# A minibinder for the MTTase N-terminal domain

A phenylalanine sits in a target loop near a methionine, just past a strand whose backbone is open to pairing. This site belongs to the MTTase N-terminal domain of tRNA-2-methylthio-N(6)-dimethylallyladenosine synthase from Christiangramia forsetii.

Target sequence: RKLFIESYGCAMNFSDSEIVASILSKEGFNTTQNLEEADLVLVNTCSIREKAEQTVRKRLEKYNAVKRINPGMKVGVLGCMAERLKDKFLEEEKIVDLVVGPDAYKDLPNLINEVEE

Starting 82-residue minibinder: GPKEVKPVAVRVFNPNGKRYALIGVLDEDGEYISMKILDSESLIDNALSTFREVLEDYGFSEEEIDRILDEMREKLEEVFNQ

All structures and binding outcomes here are computed predictions, not measurements.

The binder's third strand pairs with the target backbone, while its other strands, loops and first helix meet the surrounding surface. Each round mutates the parent sequence, meaning the best binder so far, and mutations are carried forward only where stated.

## The helix and the sheet

Problem: In round 1, what does T50Y do in the binder's first helix?

Solution: It comes out far behind in the prediction. Threonine only grazes target E6 and R59, and with tyrosine the binder cannot be placed reliably. There may be too little room for a ring.

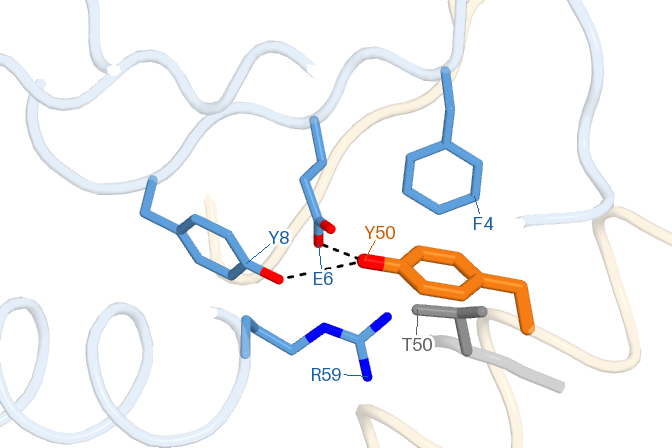
T50Y beside target F4, E6, Y8 and R59, with the old side chain gray, the new one orange and target residues blue. Only one of the repeated predictions is pictured each time, with dashes for its possible hydrogen bonds; the text goes by what most predictions agree on, which may be fewer bonds.

Problem: How does L22R, on the second strand, fare in round 2?

Solution: The variant is predicted to bind more tightly and becomes the parent sequence. Leucine rests against target F14 and E18. Arginine still touches E18, adds a salt bridge to it, and hydrogen-bonds to the backbone of target M12 and F14. These polar gains seem to outweigh the contacts lost between binder R11 and target F14, and between binder E31 and target S47.

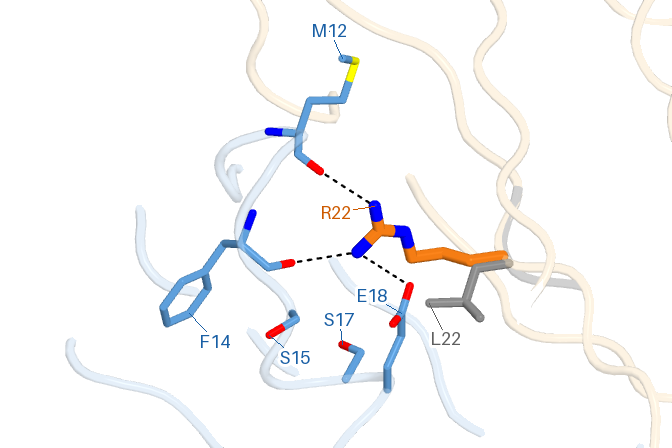
L22R among target M12, F14, S15, S17 and E18.

Problem: What follows from E31R+L43G, on the third strand and first helix, in round 3?

Solution: The pair falls far behind in the prediction, with no dependable binding arrangement. Binder E31 touches target C10 and forms a salt bridge with target R49, which arginine would probably repel. Glycine removes the side chain lying against target T31, T32 and Q33. Either change could be responsible.

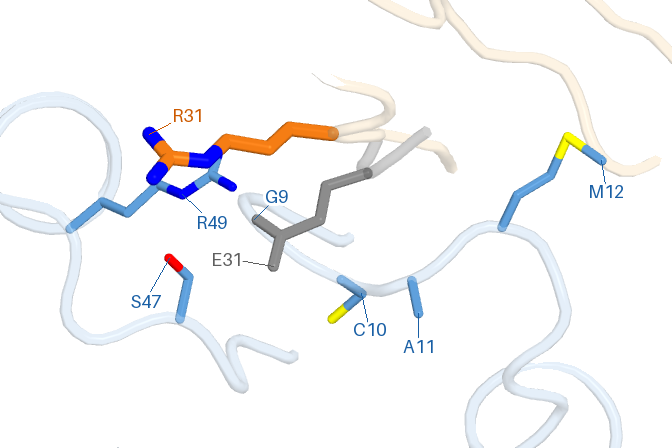
E31R laid onto the earlier design's pose, near target C10, S47 and R49.

## The third strand and its neighbours

Problem: Round 4 tries Y32F on the third strand. What happens?

Solution: Predicted binding is much weaker. Tyrosine pairs through its backbone with target G9 and C10 and leans on target A11 and M12, whereas the variant has no well-defined placement. Only a hydroxyl is removed, and these contacts do not explain the loss.

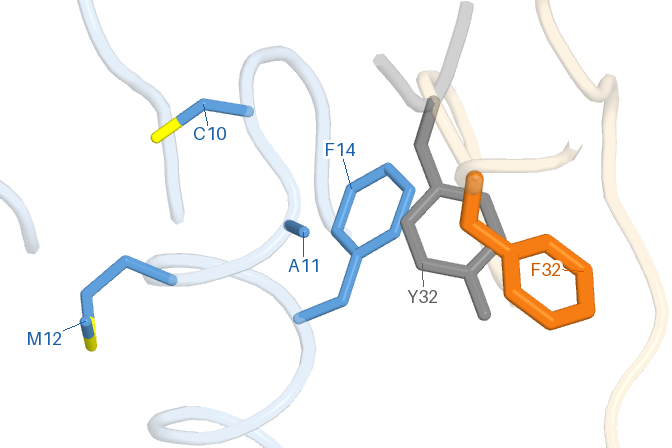
Y32F with target C10, A11, M12 and F14.

Problem: What is the effect of M35Q, midway along that strand, in round 5?

Solution: It comes out ahead in the prediction and is kept. Like methionine, glutamine touches target S7 and pairs with its backbone. Its amide also hydrogen-bonds to target S17, a plausible source of the gain, although binder R22 loses its bond to target M12.

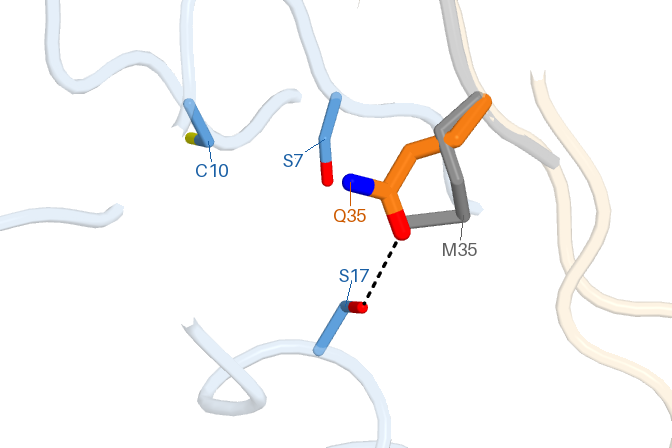
M35Q near target S7, C10 and S17.

Problem: How does I37L+N46Q, on the third strand and first helix, compare in round 6?

Solution: It is predicted to bind far more weakly, and no trustworthy complex emerges. Binder I37 nestles against target I5, S17 and A21, with a backbone hydrogen bond to target Q33, which binder N46 also touches. Leucine's different branching or glutamine's extra length may spoil the fit, but their effects are not separated.

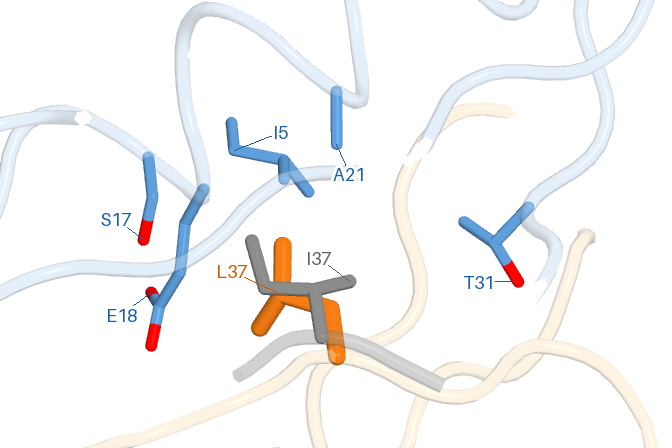
I37L among target I5, S17, E18, A21 and T31.

Problem: Round 7 makes R11Y+A47R, on the first strand and first helix. Where does it land?

Solution: It lands far behind in the prediction, without a settled position on the target. Tyrosine cannot reproduce the salt bridge from binder R11 to target E18, and arginine adds bulk where alanine meets target Q33. Lost attraction, crowding or both may be at work.

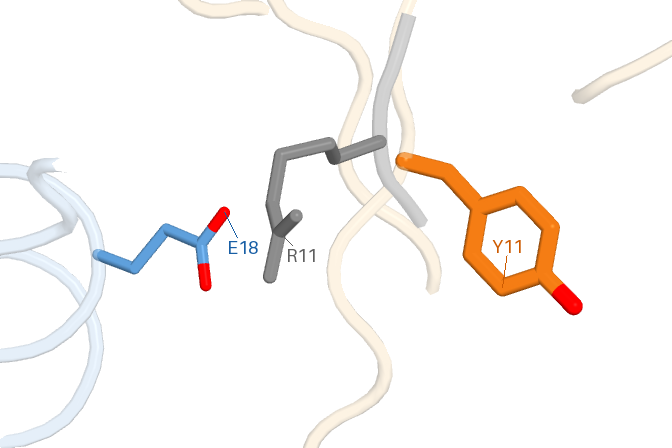
R11Y laid onto the earlier design's pose, beside target E18.

Problem: In round 8, what does Y32F do now that the parent sequence carries M35Q?

Solution: Again, much weaker binding is predicted. The parent's tyrosine has the same backbone bonds to target G9 and C10 and the same packing against target A11 and M12. The variant's placement is uncertain, for no evident reason.

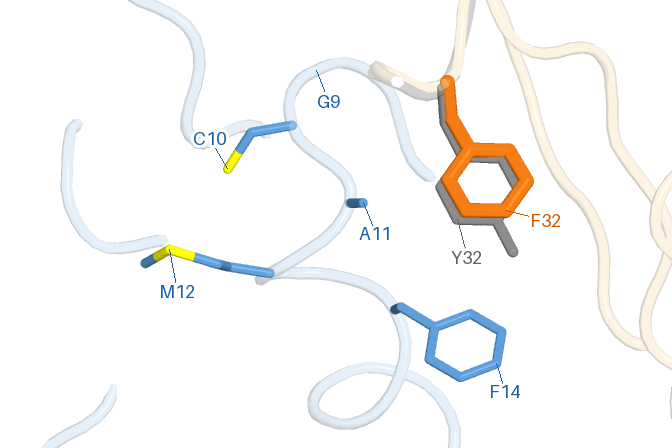
Y32F beside target G9, C10, A11, M12 and F14.

## The loops and the end of the third strand

Problem: What comes of P15I, in the loop after the first strand, in round 9?

Solution: The variant comes out far behind in the prediction. Proline touches target S22 and S25, and isoleucine reaches target A21 as well. Among other shifts, binder F13 loses target A21 and binder N16 loses its hydrogen bond to target S25. Proline's rigidity may hold these neighbours in place.

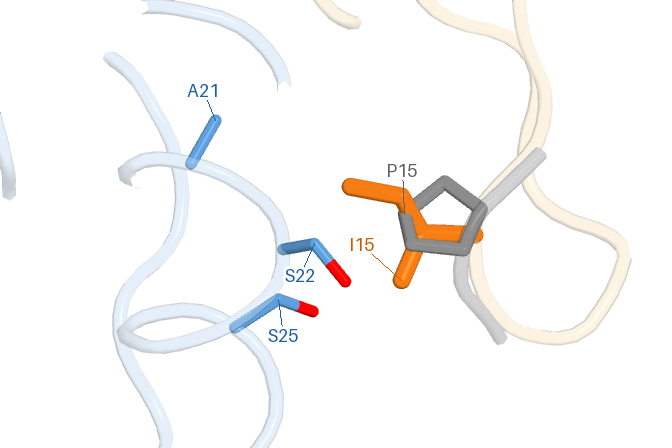
P15I against target A21, S22 and S25.

Problem: How does L38Y, at the end of the third strand, perform in round 10?

Solution: It is predicted to bind much more weakly. Both side chains lie against target Q33. Some contacts appear elsewhere, including a hydrogen bond from binder S42 to target T31, but binder D39 loses its packing and a backbone hydrogen bond with that threonine. The larger ring may displace the adjoining loop.

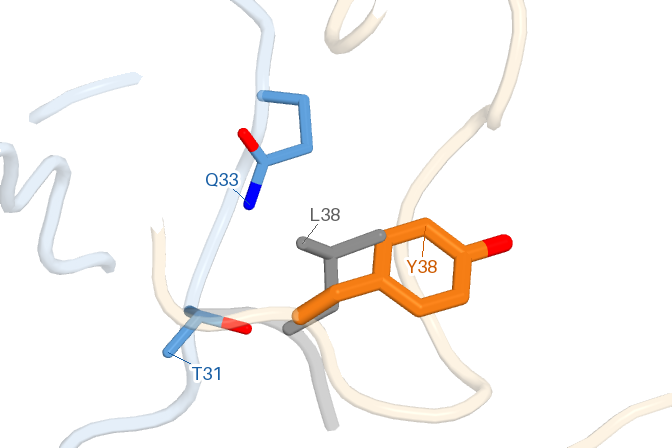
L38Y with target T31 and Q33.

Problem: Round 11 places D39Y in that adjoining loop. What results?

Solution: The design drops far behind in the prediction and finds no convincing way to dock. Aspartate sits against target T31 in a hydrogen-bond network involving backbone and side chain. A bulky tyrosine probably cannot match that compact geometry.

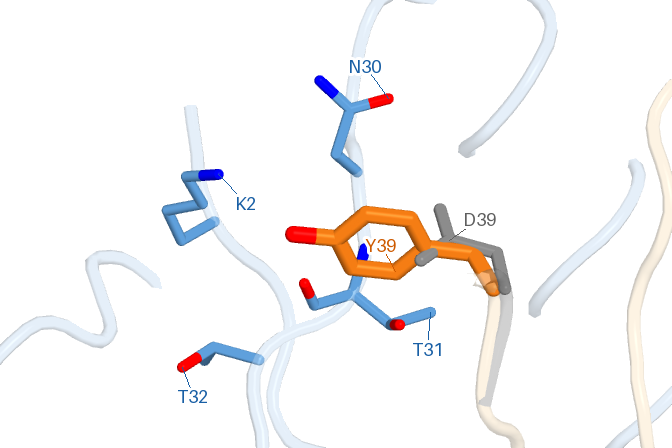
D39Y laid onto the earlier design's pose, near target K2, N30, T31 and T32.

## Along the paired strands

Problem: What does S34L, on the third strand, change in round 12?

Solution: Tighter binding is predicted, and the mutation joins the parent sequence. Serine touches only target Y8, while leucine spans target E6 and Y8, probably burying more surface. Binder K36 gains contacts with target E6 and Q33, and binder E53 gains a salt bridge to target R59. Binder Q35 loses its bond to target S17, so that bond appears dispensable here.

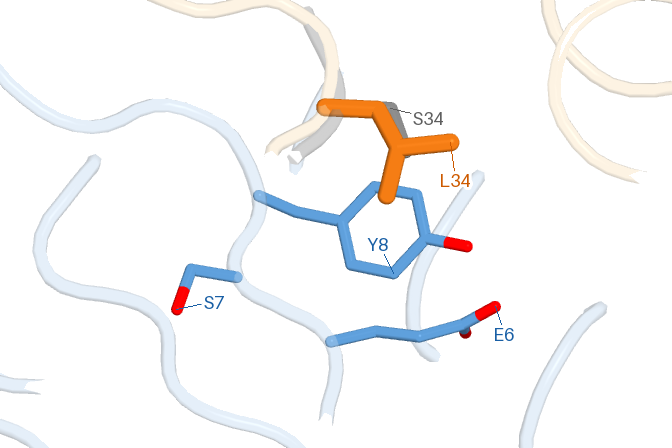
S34L beside target E6, S7 and Y8.

Problem: How does Y32F+L43Q, on the third strand and first helix, fare in round 13?

Solution: The pair comes out ahead in the prediction, and both mutations are carried forward. Phenylalanine preserves tyrosine's backbone bonds to target G9 and C10 and its packing against target C10, A11 and M12. Where leucine simply rested on target T31, T32 and Q33, glutamine hydrogen-bonds to T31 and Q33. Those bonds may help, but neither mutation is tested alone in this parent sequence, which has also acquired S34L since Y32F was last tried.

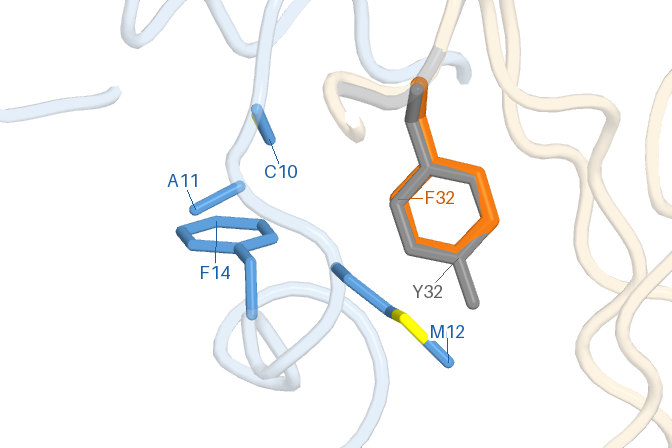
Y32F among target C10, A11, M12 and F14.

Problem: In round 14, what does Q35D do on the third strand?

Solution: It comes out about level in the prediction, so glutamine stays. Aspartate retains the backbone pairing with target S7 but loses the packing. Binder R22 gains bonds to the backbone of target A11 and M12, perhaps offsetting losses between binder G30 and target M12, and between binder E31 and target G9 and C10.

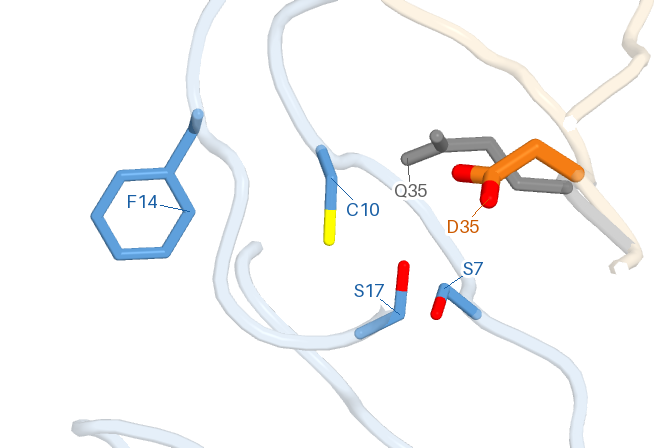
Q35D near target S7, C10, F14 and S17.

Problem: Round 15 tries K36L+Q43L, on the third strand and first helix. How does it compare?

Solution: The variant is predicted to bind more weakly. Binder L36 touches target F4 and E6 but gives up lysine's salt bridge to target E6 and hydrogen bond to target Q33. Binder L43 returns to resting on target T31, T32 and Q33 without hydrogen bonds. Taken together, the greasy contacts seem a poor trade for the polar ones.

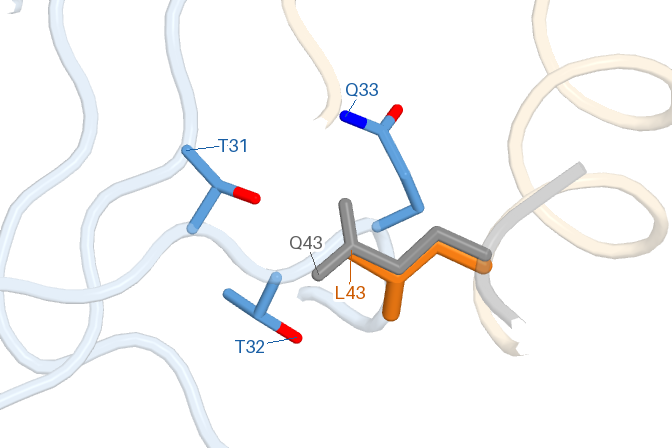
Q43L against target T31, T32 and Q33.

## The helix face and nearby strands

Problem: What happens with D57Q, late in the first helix, in round 16?

Solution: It finishes far behind in the prediction. Aspartate makes a salt bridge with target K58 and a backbone hydrogen bond to target K51, whereas glutamine merely touches K58. Backbone bonds to target C10 and M12 also disappear, suggesting that this charge helps seat the whole binder.

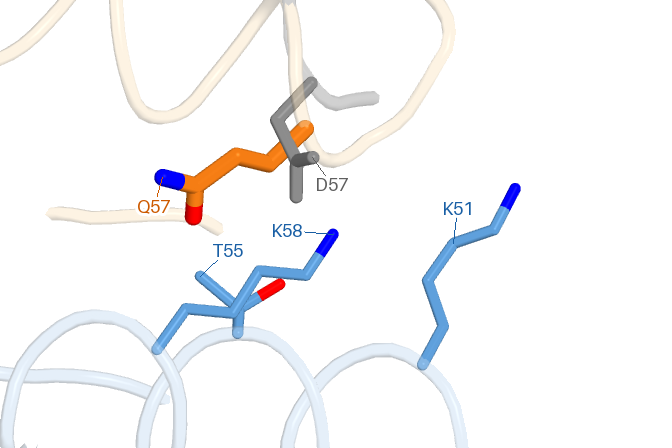
D57Q with target K51, T55 and K58.

Problem: How does L34I, on the third strand, do in round 17?

Solution: Predicted binding is about unchanged, and leucine remains. Isoleucine keeps the contact with target Y8 but no longer reaches target E6. A hydrophobic side chain of this size may matter more than that particular contact.

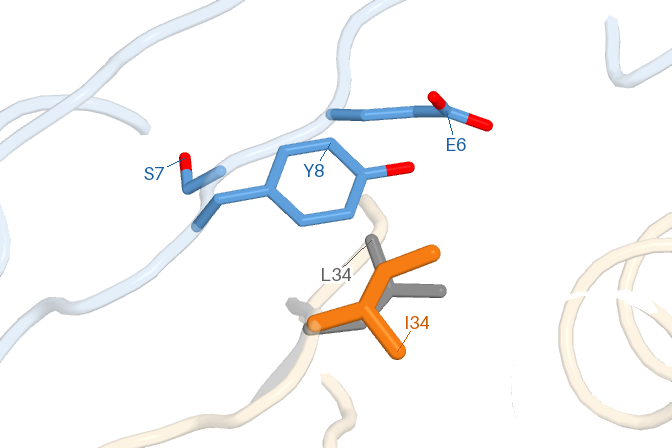
L34I beside target E6, S7 and Y8.

Problem: Round 18 makes D27N+E53A, on the second strand and first helix. What follows?

Solution: Binding is predicted to be far weaker, with no reliable arrangement of the complex. The mutations remove the charges behind the salt bridges from binder D27 to target R49 and from binder E53 to target R59 and K62. Lost attraction is a likely cause, though each mutation's share is unknown.

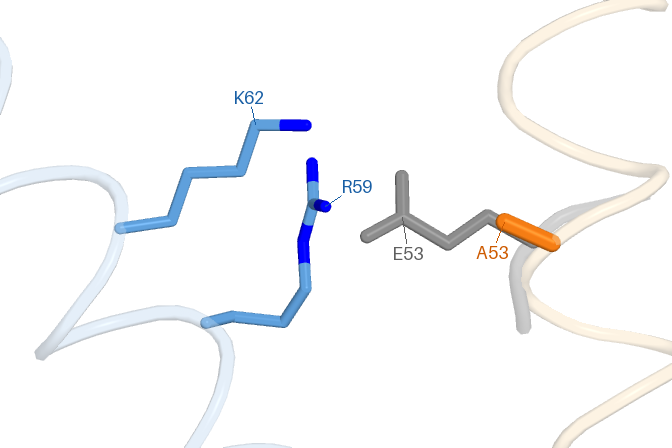
E53A laid onto the earlier design's pose, near target R59 and K62.

Problem: What is the effect of A47Y, in the first helix, in round 19?

Solution: It comes out far behind in the prediction. Alanine fits against target Q33, which tyrosine hardly brushes. Binder G30 and E31 also lose contacts with target M12, C10 and S47, so the ring may nudge the binder out of alignment.

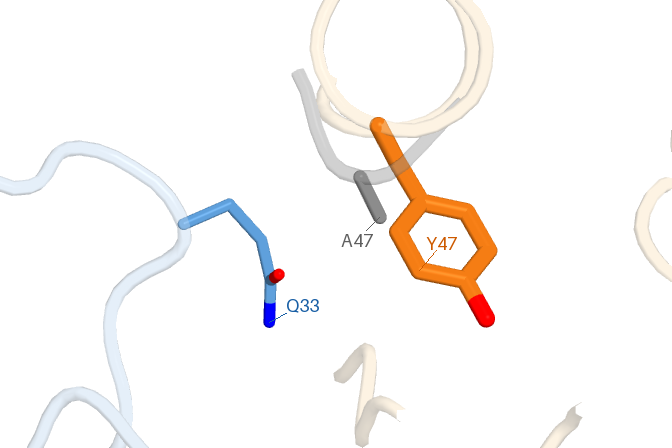
A47Y beside target Q33.

## The whole interface

The best design is the parent sequence from round 13, carrying L22R+Y32F+S34L+M35Q+L43Q. It comes out far ahead of the starting design in the prediction, and its interface is modelled with confidence.

Final sequence: GPKEVKPVAVRVFNPNGKRYARIGVLDEDGEFILQKILDSESQIDNALSTFREVLEDYGFSEEEIDRILDEMREKLEEVFNQ

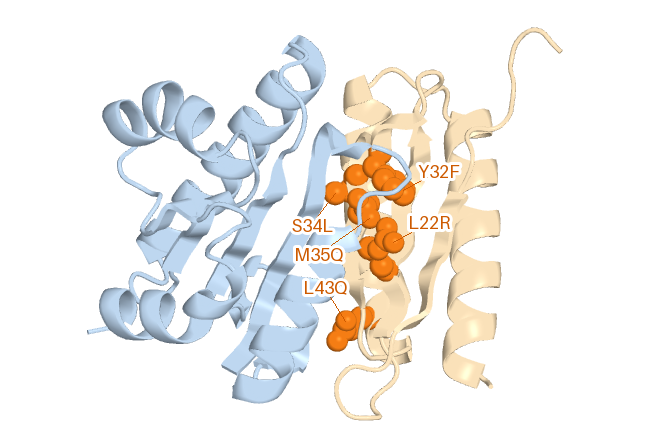
The final complex, with the target pale blue, the binder pale orange and side chains that differ from the start as orange spheres.

The predictions favor a binder whose positions 30, 32 and 35 pair with the backbone of target M12, C10, G9 and S7. Along this strand, leucine or isoleucine at 34 covers target Y8, and glutamine or aspartate suits 35. An aromatic ring at binder position 32 lies against target A11 and M12, but phenylalanine succeeds only in the design that also has S34L and L43Q. Binder I37 remains against target I5, S17 and A21.

Around the strand, the predictions favor complementary charges. Arginines at binder positions 11 and 22 face target E18, and lysine at 36 faces target E6. Acidic side chains at binder positions 27, 29 and 31 meet target R49, while those at 53 and 57 meet target K58, R59 and K62. Single mutations support binder R22 and D57 most directly. Near target T31 and Q33, the favored design offers hydrogen bonds from binder D39 and Q43.

The predictions argue against tyrosine at binder positions 38, 39, 47 and 50, against trading the loop proline at 15 for isoleucine, and against neutralizing or reversing paired charges. Even a conservative mutation needs checking in the sequence that will carry it.